Client: The target is the gamma-glutamylcyclotransferase AIG2-like domain-containing protein from Pseudonocardiaceae.

Its sequence is: MFVYGTLQPGQSAWGLVEPLTSGSPEPARASGTLHDTGLGYPALRPGGGVANVPGHVLRLTSPEEALPVLDEYEGDEYRRVRVTLPDGRVCWTYLWRGPVDGFAELPEGWV

The starting minibinder is: SSEALVYRIAKNIFLRSAGAVRKNADKPDKLLAYALRRMSRHPKLYELAKELMRIARESKTDEEAREKFRKAFDEFEKAEQ

Computed backbone of the complex, before any changes:
Amino acid sequence: MFVYGTLQPGQSAWGLVEPLTSGSPEPARASGTLHDTGLGYPALRPGGGVANVPGHVLRLTSPEEALPVLDEYEGDEYRRVRVTLPDGRVCWTYLWRGPVDGFAELPEGWV
Amino acid sequence: SSEALVYRIAKNIFLRSAGAVRKNADKPDKLLAYALRRMSRHPKLYELAKELMRIARESKTDEEAREKFRKAFDEFEKAEQ
């Protein structure tokens, strides 16, 4: 799974996802545009643009247990999709469903 | 979602993020609210959650809260044997 926001190591929701993972998180990048919702979490929109969204690839120990938890946590504002990262890996990630009008772009990723 | 999975997630949140739990005890953030909601679906975890939140509100430091959270989890696990 590719994570780019609050589910990253050292971020506010790491404690939720960490027990669902195995091994060390691997730094990675995804294609798209990242936006600040102003609500304490980011919005990723798809795009064929620059591979400039920094994040991490996580290995889920048991996707059948983990994905329902993460879907419930992320809520209806996101949809879970498969993406191919610029390095060729196919991962689950969460894309923002709603409009991004009025959100600030985050060209250097989520801090 | 199984009770055991919820317990494992909650334990990690409270022990890894004891300071954030203390800071947000009066107005839970998205993560803490999620954890409390999931625990409330299981009677024994609901009672544990009430104790953990009492610790969060009463502790004077993050270190005190973490240590008391650890003790609460240890006591819960002993009672489940």
């Amino acid at each position: 799974m590719f994570v780019y926001g609050t589910l990253q190591p050292g971020q506010s929701a790491w404690g939720l996802v960490e027990p669902l993972t195995s091994g060390s998180p691997e730094p990675a990048r995804a294609s798209g545009t990242l936006h600040d919702t102003g609500l304490g979490y980011p919005a990723l929109r798809p795009g064929g643009g620059v591979a400039n969204v920094p994040g991490h690839v996580l290995r889920l120990t048991s996707p059948e247990e983990a994905l329902p938890v993460l879907d419930e946590y992320e809520g209806d504002e996101y949809r879970r999709v498969r993406v191919t990262l610029p390095d060729g890996r196919v991962c689950w990630t969460y894309l923002w469903r709603g409009p991004v009008d009025g959100f600030a772009e985050l060209p250097e990723g989520w801090v | 979602s199984s009770e055991a999975l919820v317990y494992r997630i909650a334990k990690n949140i409270f022990l890894r993020s004891a300071g954030a739990v203390r800071k947000n005890a009066d107005k839970p953030d998205k993560l803490l609210a999620y954890a409390l909601r999931r625990m409330s679906r299981h009677p024994k975890l609901y009672e544990l959650a009430k104790e953990l939140m009492r610790i969060a509100r009463e502790s004077k430091t993050d270190e005190e809260a973490r240590e008391k959270f650890r003790k609460a989890f240890d006591e819960f696990e002993k009672a489940e044997q």

Consultant: All structures and binding outcomes here are computed, not measured.

Client: Should I to F at position 13 go into the affinity-maturation round?

Consultant: No; it is predicted to undermine binding severely. I13, in the binder's first helix, rests against the target's G15 and L16, and the mutant has no reliable modelled pose. The larger ring may be hard to accommodate in this sequence. The starting design remains the parent sequence, the best so far and the basis for the next edit.

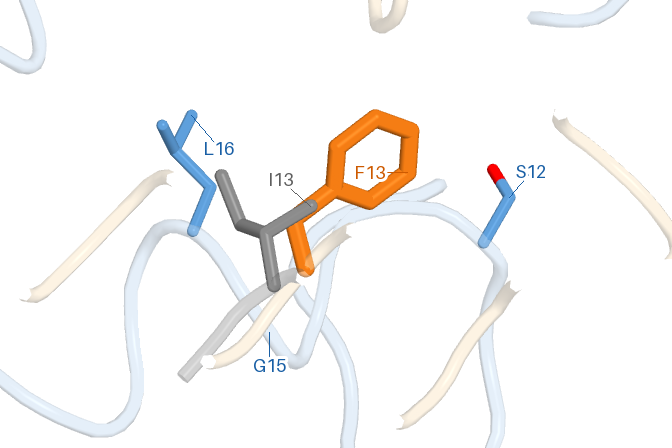
I to F at position 13, with the old side chain gray, the new one orange, and target residues S12, G15 and L16 blue. In every panel, a dashed line is a polar contact in that particular model; the description keeps to bonds found in a majority of the models.

Client: Evaluate the effect of Y to A at position 34 on affinity for the target.

Consultant: Predicted affinity decreases. Y34, in the binder's second helix, lies against target residues L16, V69, E72 and Y73 and hydrogen-bonds to the backbone of V69. The alanine mutant cannot be placed with confidence, probably because a methyl group covers so little of that surface.

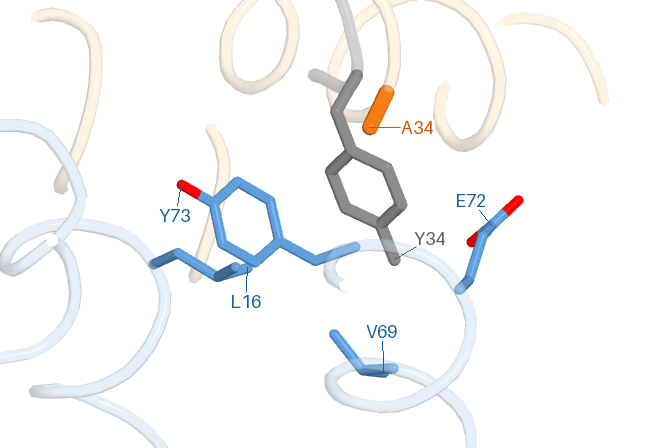
Y to A at position 34, with target residues L16, V69, E72 and Y73.

Client: Any binding penalty from K to L at position 30?

Consultant: Yes, a large predicted penalty. The binder's K30, also in the second helix, touches the target's Y41 and Y73 and hydrogen-bonds to the Y73 backbone. Leucine's side chain cannot donate that bond, which may be why no convincing binding arrangement emerges.

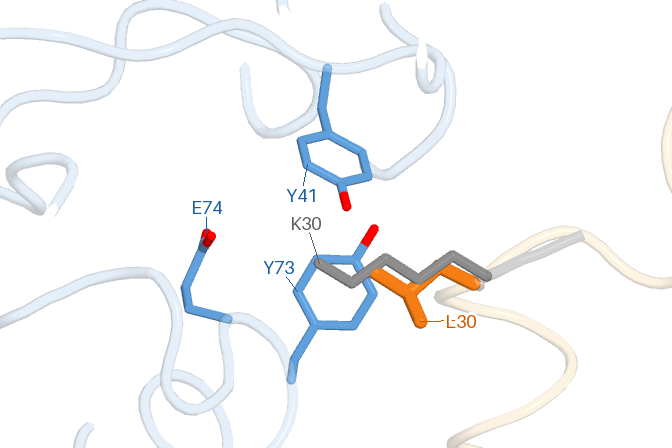
K to L at position 30, laid onto the parent sequence's pose, with target residues Y41, Y73 and E74.

Client: Is N to Y at position 12 neutral as far as binding goes?

Consultant: No, it is predicted to be highly detrimental. From the binder's first helix, N12 hydrogen-bonds to the target's E18 and G15 backbone while touching P19. The mutant's pose is uncertain, but tyrosine is plausibly too long to reproduce the bonds of a compact amide.

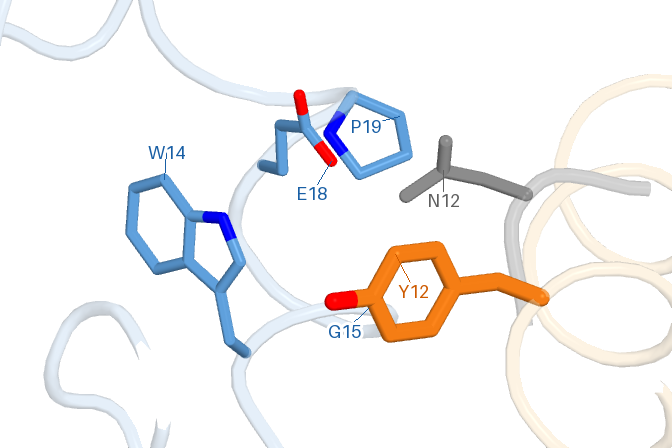
N to Y at position 12, with target residues W14, G15, E18 and P19.

Client: Up, down, or flat: how does Y to F at position 34 affect binding?

Consultant: Up, by a large predicted margin. The ring keeps its contacts with the target's L16, V69, E72 and Y73, giving up the hydrogen bond to V69. Elsewhere, binder L5 gains target L20, while binder I9, R16 and K30 stop packing against target V69, E18 and Y41, respectively. One reading is that burying the hydroxyl costs more than its hydrogen bond repays. This mutant becomes the parent sequence.

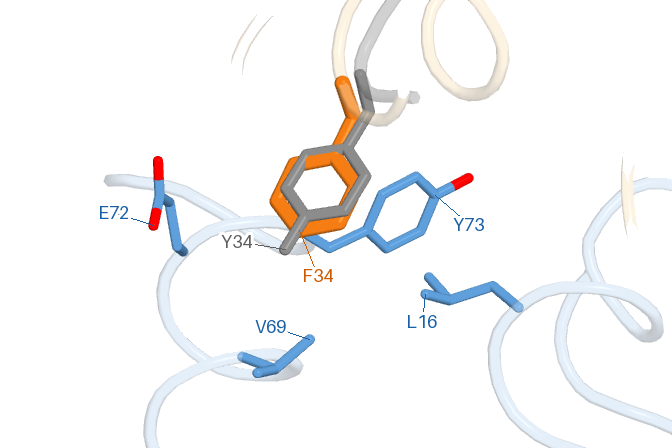
Y to F at position 34, with target residues L16, V69, E72 and Y73.

Client: Does F to H at position 34 belong in the affinity-maturation round?

Consultant: No; it is expected to weaken binding. Histidine still meets the target's L16, E72 and Y73 but loses V69. Binder I9 trades target L20 for P19, binder L5 loses target E65, and binder K30 and R38 gain packing against target E74 and V69, respectively. Taken with alanine and tyrosine, this suggests that the patch prefers a fully nonpolar ring, and F34 stays.

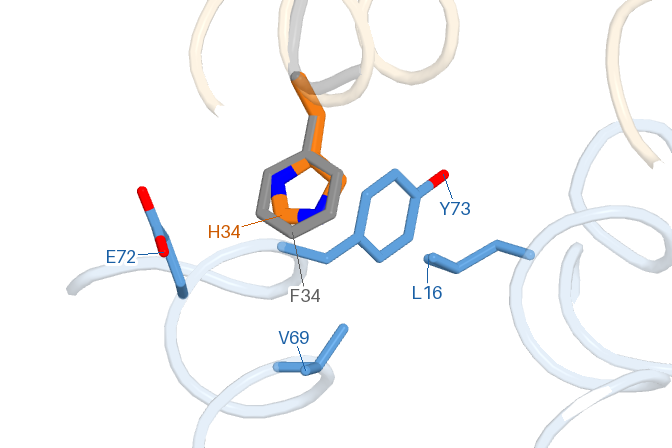
F to H at position 34, with target residues L16, V69, E72 and Y73.

Client: What does K to N at position 30 do to affinity?

Consultant: Modelled affinity decreases. In the parent sequence, K30 lies along the target's Y73 and hydrogen-bonds to the backbones of Y73 and E74. Asparagine only grazes Y73, so polarity without reach appears insufficient. Binder I13 also loses target L16, binder L31 loses target Y73, and binder R37 loses its salt bridge to target E72.

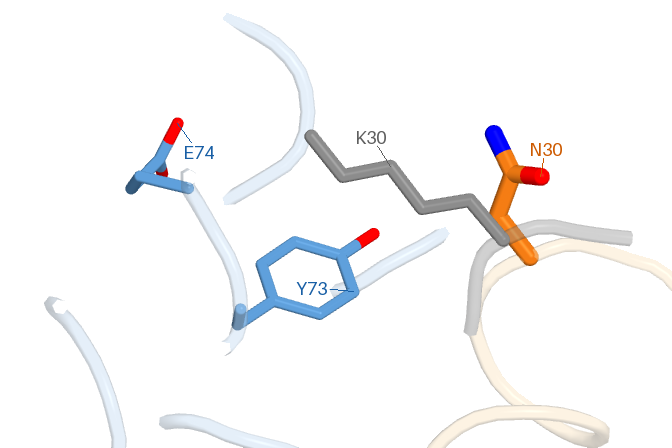
K to N at position 30, with target residues Y73 and E74.

Client: Is there a binding penalty for R to K at position 38?

Consultant: None is predicted, and no bonus either. Both side chains form a salt bridge from the binder's second helix to the target's E72, so the positive charge seems to matter more than the group carrying it. The parent sequence keeps R38.

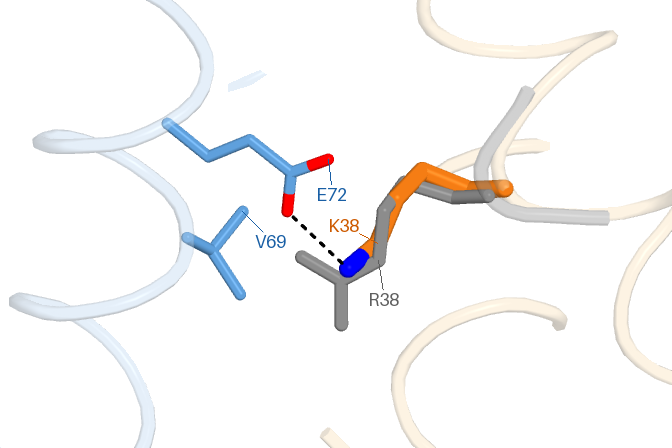
R to K at position 38, with target residues V69 and E72.

Client: Is R to Y at position 41 a neutral edit for binding?

Consultant: No, it is computed to be detrimental. R41, further along the binder's second helix, makes another salt bridge with the target's E72. Tyrosine finds no lasting contact there, and binder L31 loses target Y73. Removing the charge pair is the likely cost.

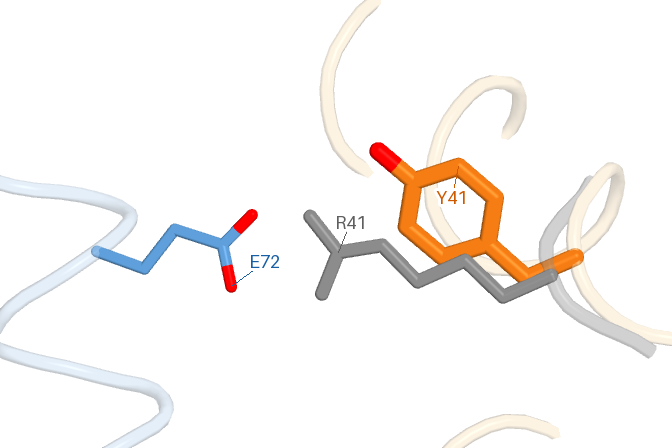
R to Y at position 41, with target residue E72.

Client: Does binding go up, down, or stay flat with L to F at position 31?

Consultant: Sharply down, in the prediction. L31, in the binder's second helix, nestles against the target's A13, L16 and Y73. With phenylalanine there is no trustworthy pose, which suggests that the space is too tight for an aromatic ring.

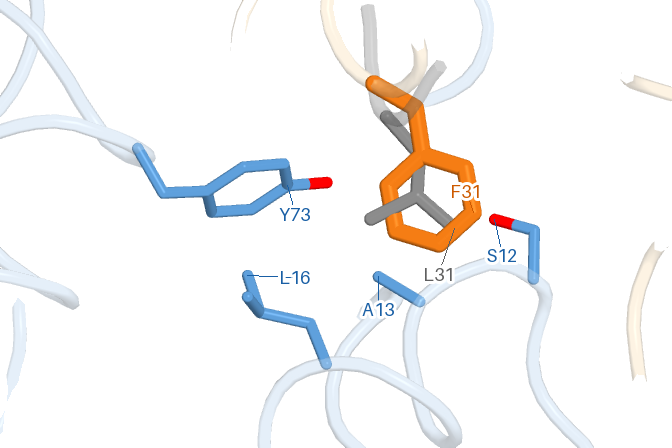
L to F at position 31, with target residues S12, A13, L16 and Y73.

Client: With F34 now in the binder, should K to L at position 30 go into affinity maturation?

Consultant: No; it is again predicted to undermine binding badly. Leucine touches the target's Y41 but gives up lysine's contact with Y73 and its bonds to the Y73 and E74 backbones. Binder I13 and L31 also lose target L16 and Y73, respectively. Alongside asparagine, this points to a need for both length and a hydrogen-bonding tip.

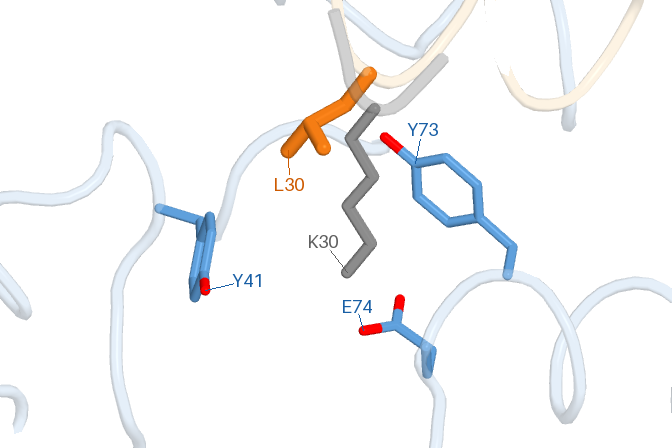
K to L at position 30, with target residues Y41, Y73 and E74.

Client: Evaluate how L to E at position 31 affects affinity.

Consultant: Predicted affinity decreases greatly. Glutamate keeps the contact with target A13 and hydrogen-bonds to the backbones of G15 and L16, but no longer packs against L16 or Y73. Binder R16 gains packing against target E18. The new bonds probably cannot repay the cost of stripping water from a charged group.

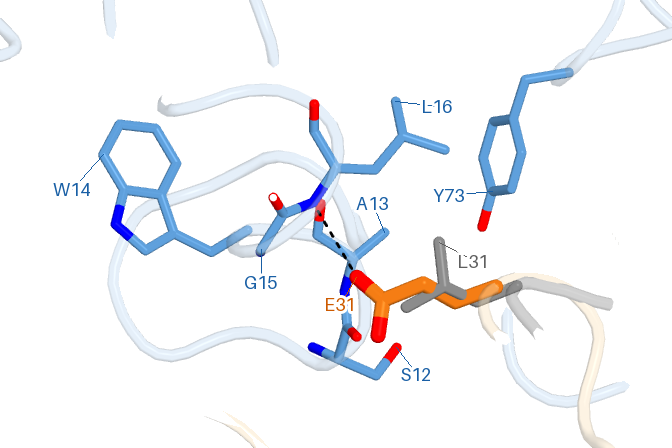
L to E at position 31, with target residues including A13, G15, L16 and Y73.

Client: Any binding penalty from L to P at position 31?

Consultant: None; it is a predicted bonus. Proline stays against the target's A13 and L16 and loses Y73, so the contacts alone do not explain the gain. Proline is compact and often suits the first turn of a helix, so it may steady the start of this one. P31 joins F34 in the parent sequence.

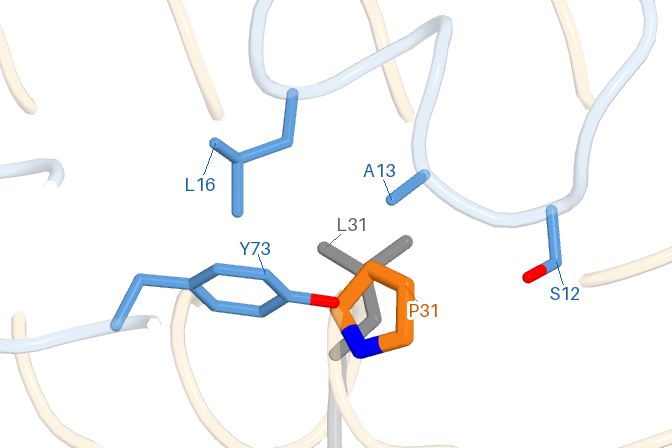
L to P at position 31, with target residues S12, A13, L16 and Y73.

Client: On this parent sequence, is I to F at position 13 neutral for binding?

Consultant: No, here it is predicted to be beneficial. Like isoleucine, phenylalanine sits against the target's G15 and L16. Binder R8 gains a salt bridge to target E65, and binder K30 gains contact with target Y41 and a bond to the E74 backbone. Binder L5 and P31 lose target L20 and L16, respectively.

The same edit fares far worse in the starting design. Perhaps F34 and P31 let the helices settle in a way that accommodates the ring, though no mutant separates their roles in this. F13 is carried into the parent sequence.

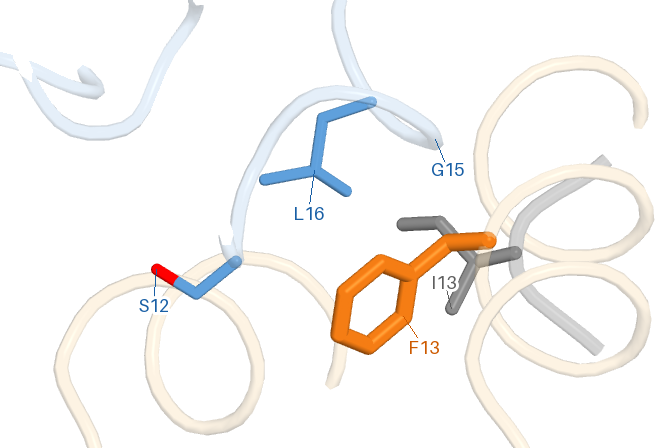
I to F at position 13, with target residues S12, G15 and L16.

Client: Up, down, or flat: what happens to binding with P to D at position 31?

Consultant: Predicted binding goes steeply down. The binder's P31 now touches the target's S12, A13 and Y73, whereas the aspartate mutant has no dependable placement. As with glutamate, a negative charge seems poorly suited to this snug, largely nonpolar spot.

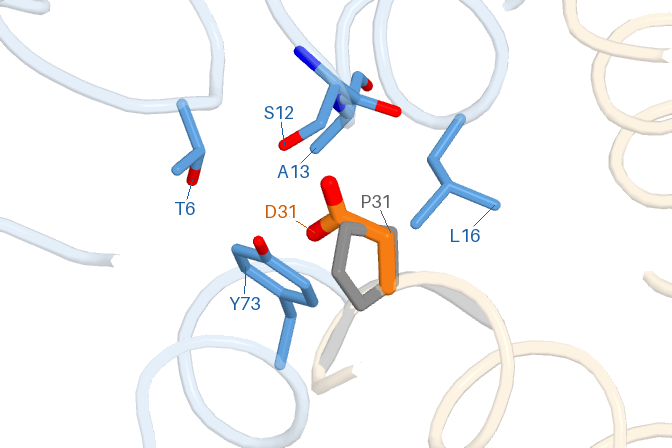
P to D at position 31, laid onto the parent sequence's pose, with target residues including S12, A13 and Y73.

Client: Should D to E at position 74 go into the affinity-maturation round?

Consultant: Optional; predicted binding seems unaffected. This position is in the binder's fourth helix, and neither side chain makes persistent contact with the target, which likely explains the indifference. The parent sequence keeps D74.

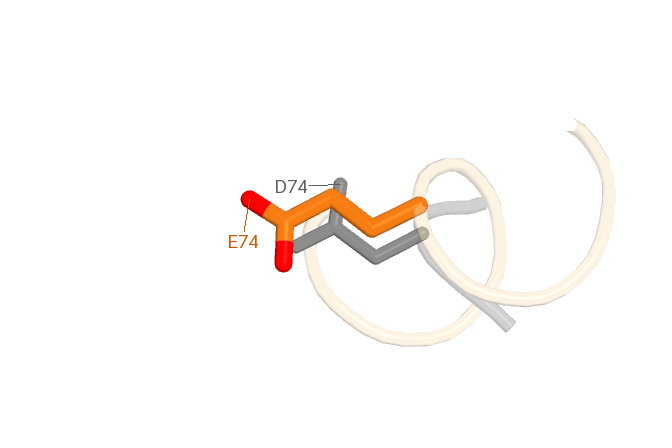
D to E at binder position 74, with no target residue close enough to be drawn.

Client: Evaluate the effect of A to K at position 35 on affinity.

Consultant: Computed affinity decreases greatly. A35, in the binder's second helix, only brushes the target's L16, yet the lysine mutant cannot be positioned reliably. A long, charged side chain probably has too little room beside that hydrophobic residue. A35 stays.

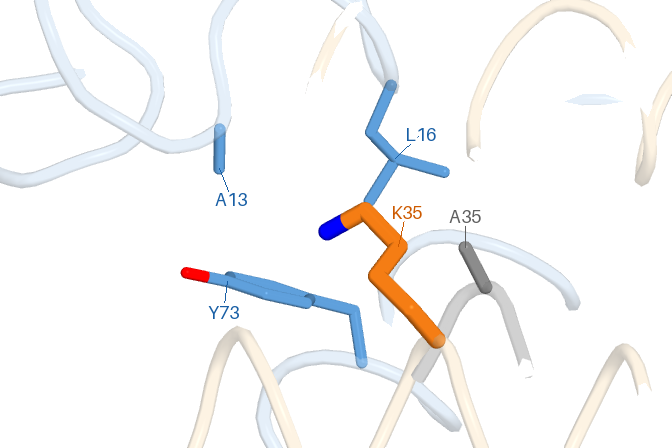
A to K at position 35, with target residues A13, L16 and Y73.

Client: Which design comes out best overall?

Consultant: The one combining Y to F at position 34, L to P at position 31 and I to F at position 13. It has a confidently modelled interface and is predicted to bind far better than the starting design.

Its sequence is: SSEALVYRIAKNFFLRSAGAVRKNADKPDKPLAFALRRMSRHPKLYELAKELMRIARESKTDEEAREKFRKAFDEFEKAEQ

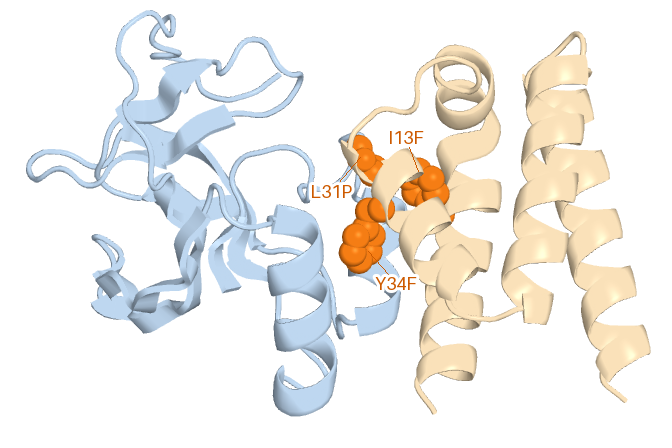
The whole final complex, with the target pale blue, the binder pale orange, and side chains that differ from the start as orange spheres.

Client: What does this target want from a binder?

Consultant: The predictions favor a nonpolar center around the target's L16. Binder F34 covers L16, V69, E72 and Y73, and binder I9 meets L16 and L20. Compact P31 fits against target S12, A13 and Y73, while binder position 35 seems best kept small. Binder F13 suits target G15 and L16 in the design that already carries F34 and P31.

Around that center, they favor polar side chains of suitable reach: binder N12 for target G15 and E18, and binder K30 for target Y73 and E74. Positive charges meet the target's glutamates, with R8 at E65, R16 at E18, and R37, R38 and R41 at E72. Lysine serves about equally at position 38.

They disfavor acidic or bulky aromatic residues at binder position 31, lysine at 35, tyrosine at 12 or 41, shorter uncharged residues at 30, and a smaller or more polar replacement for F34.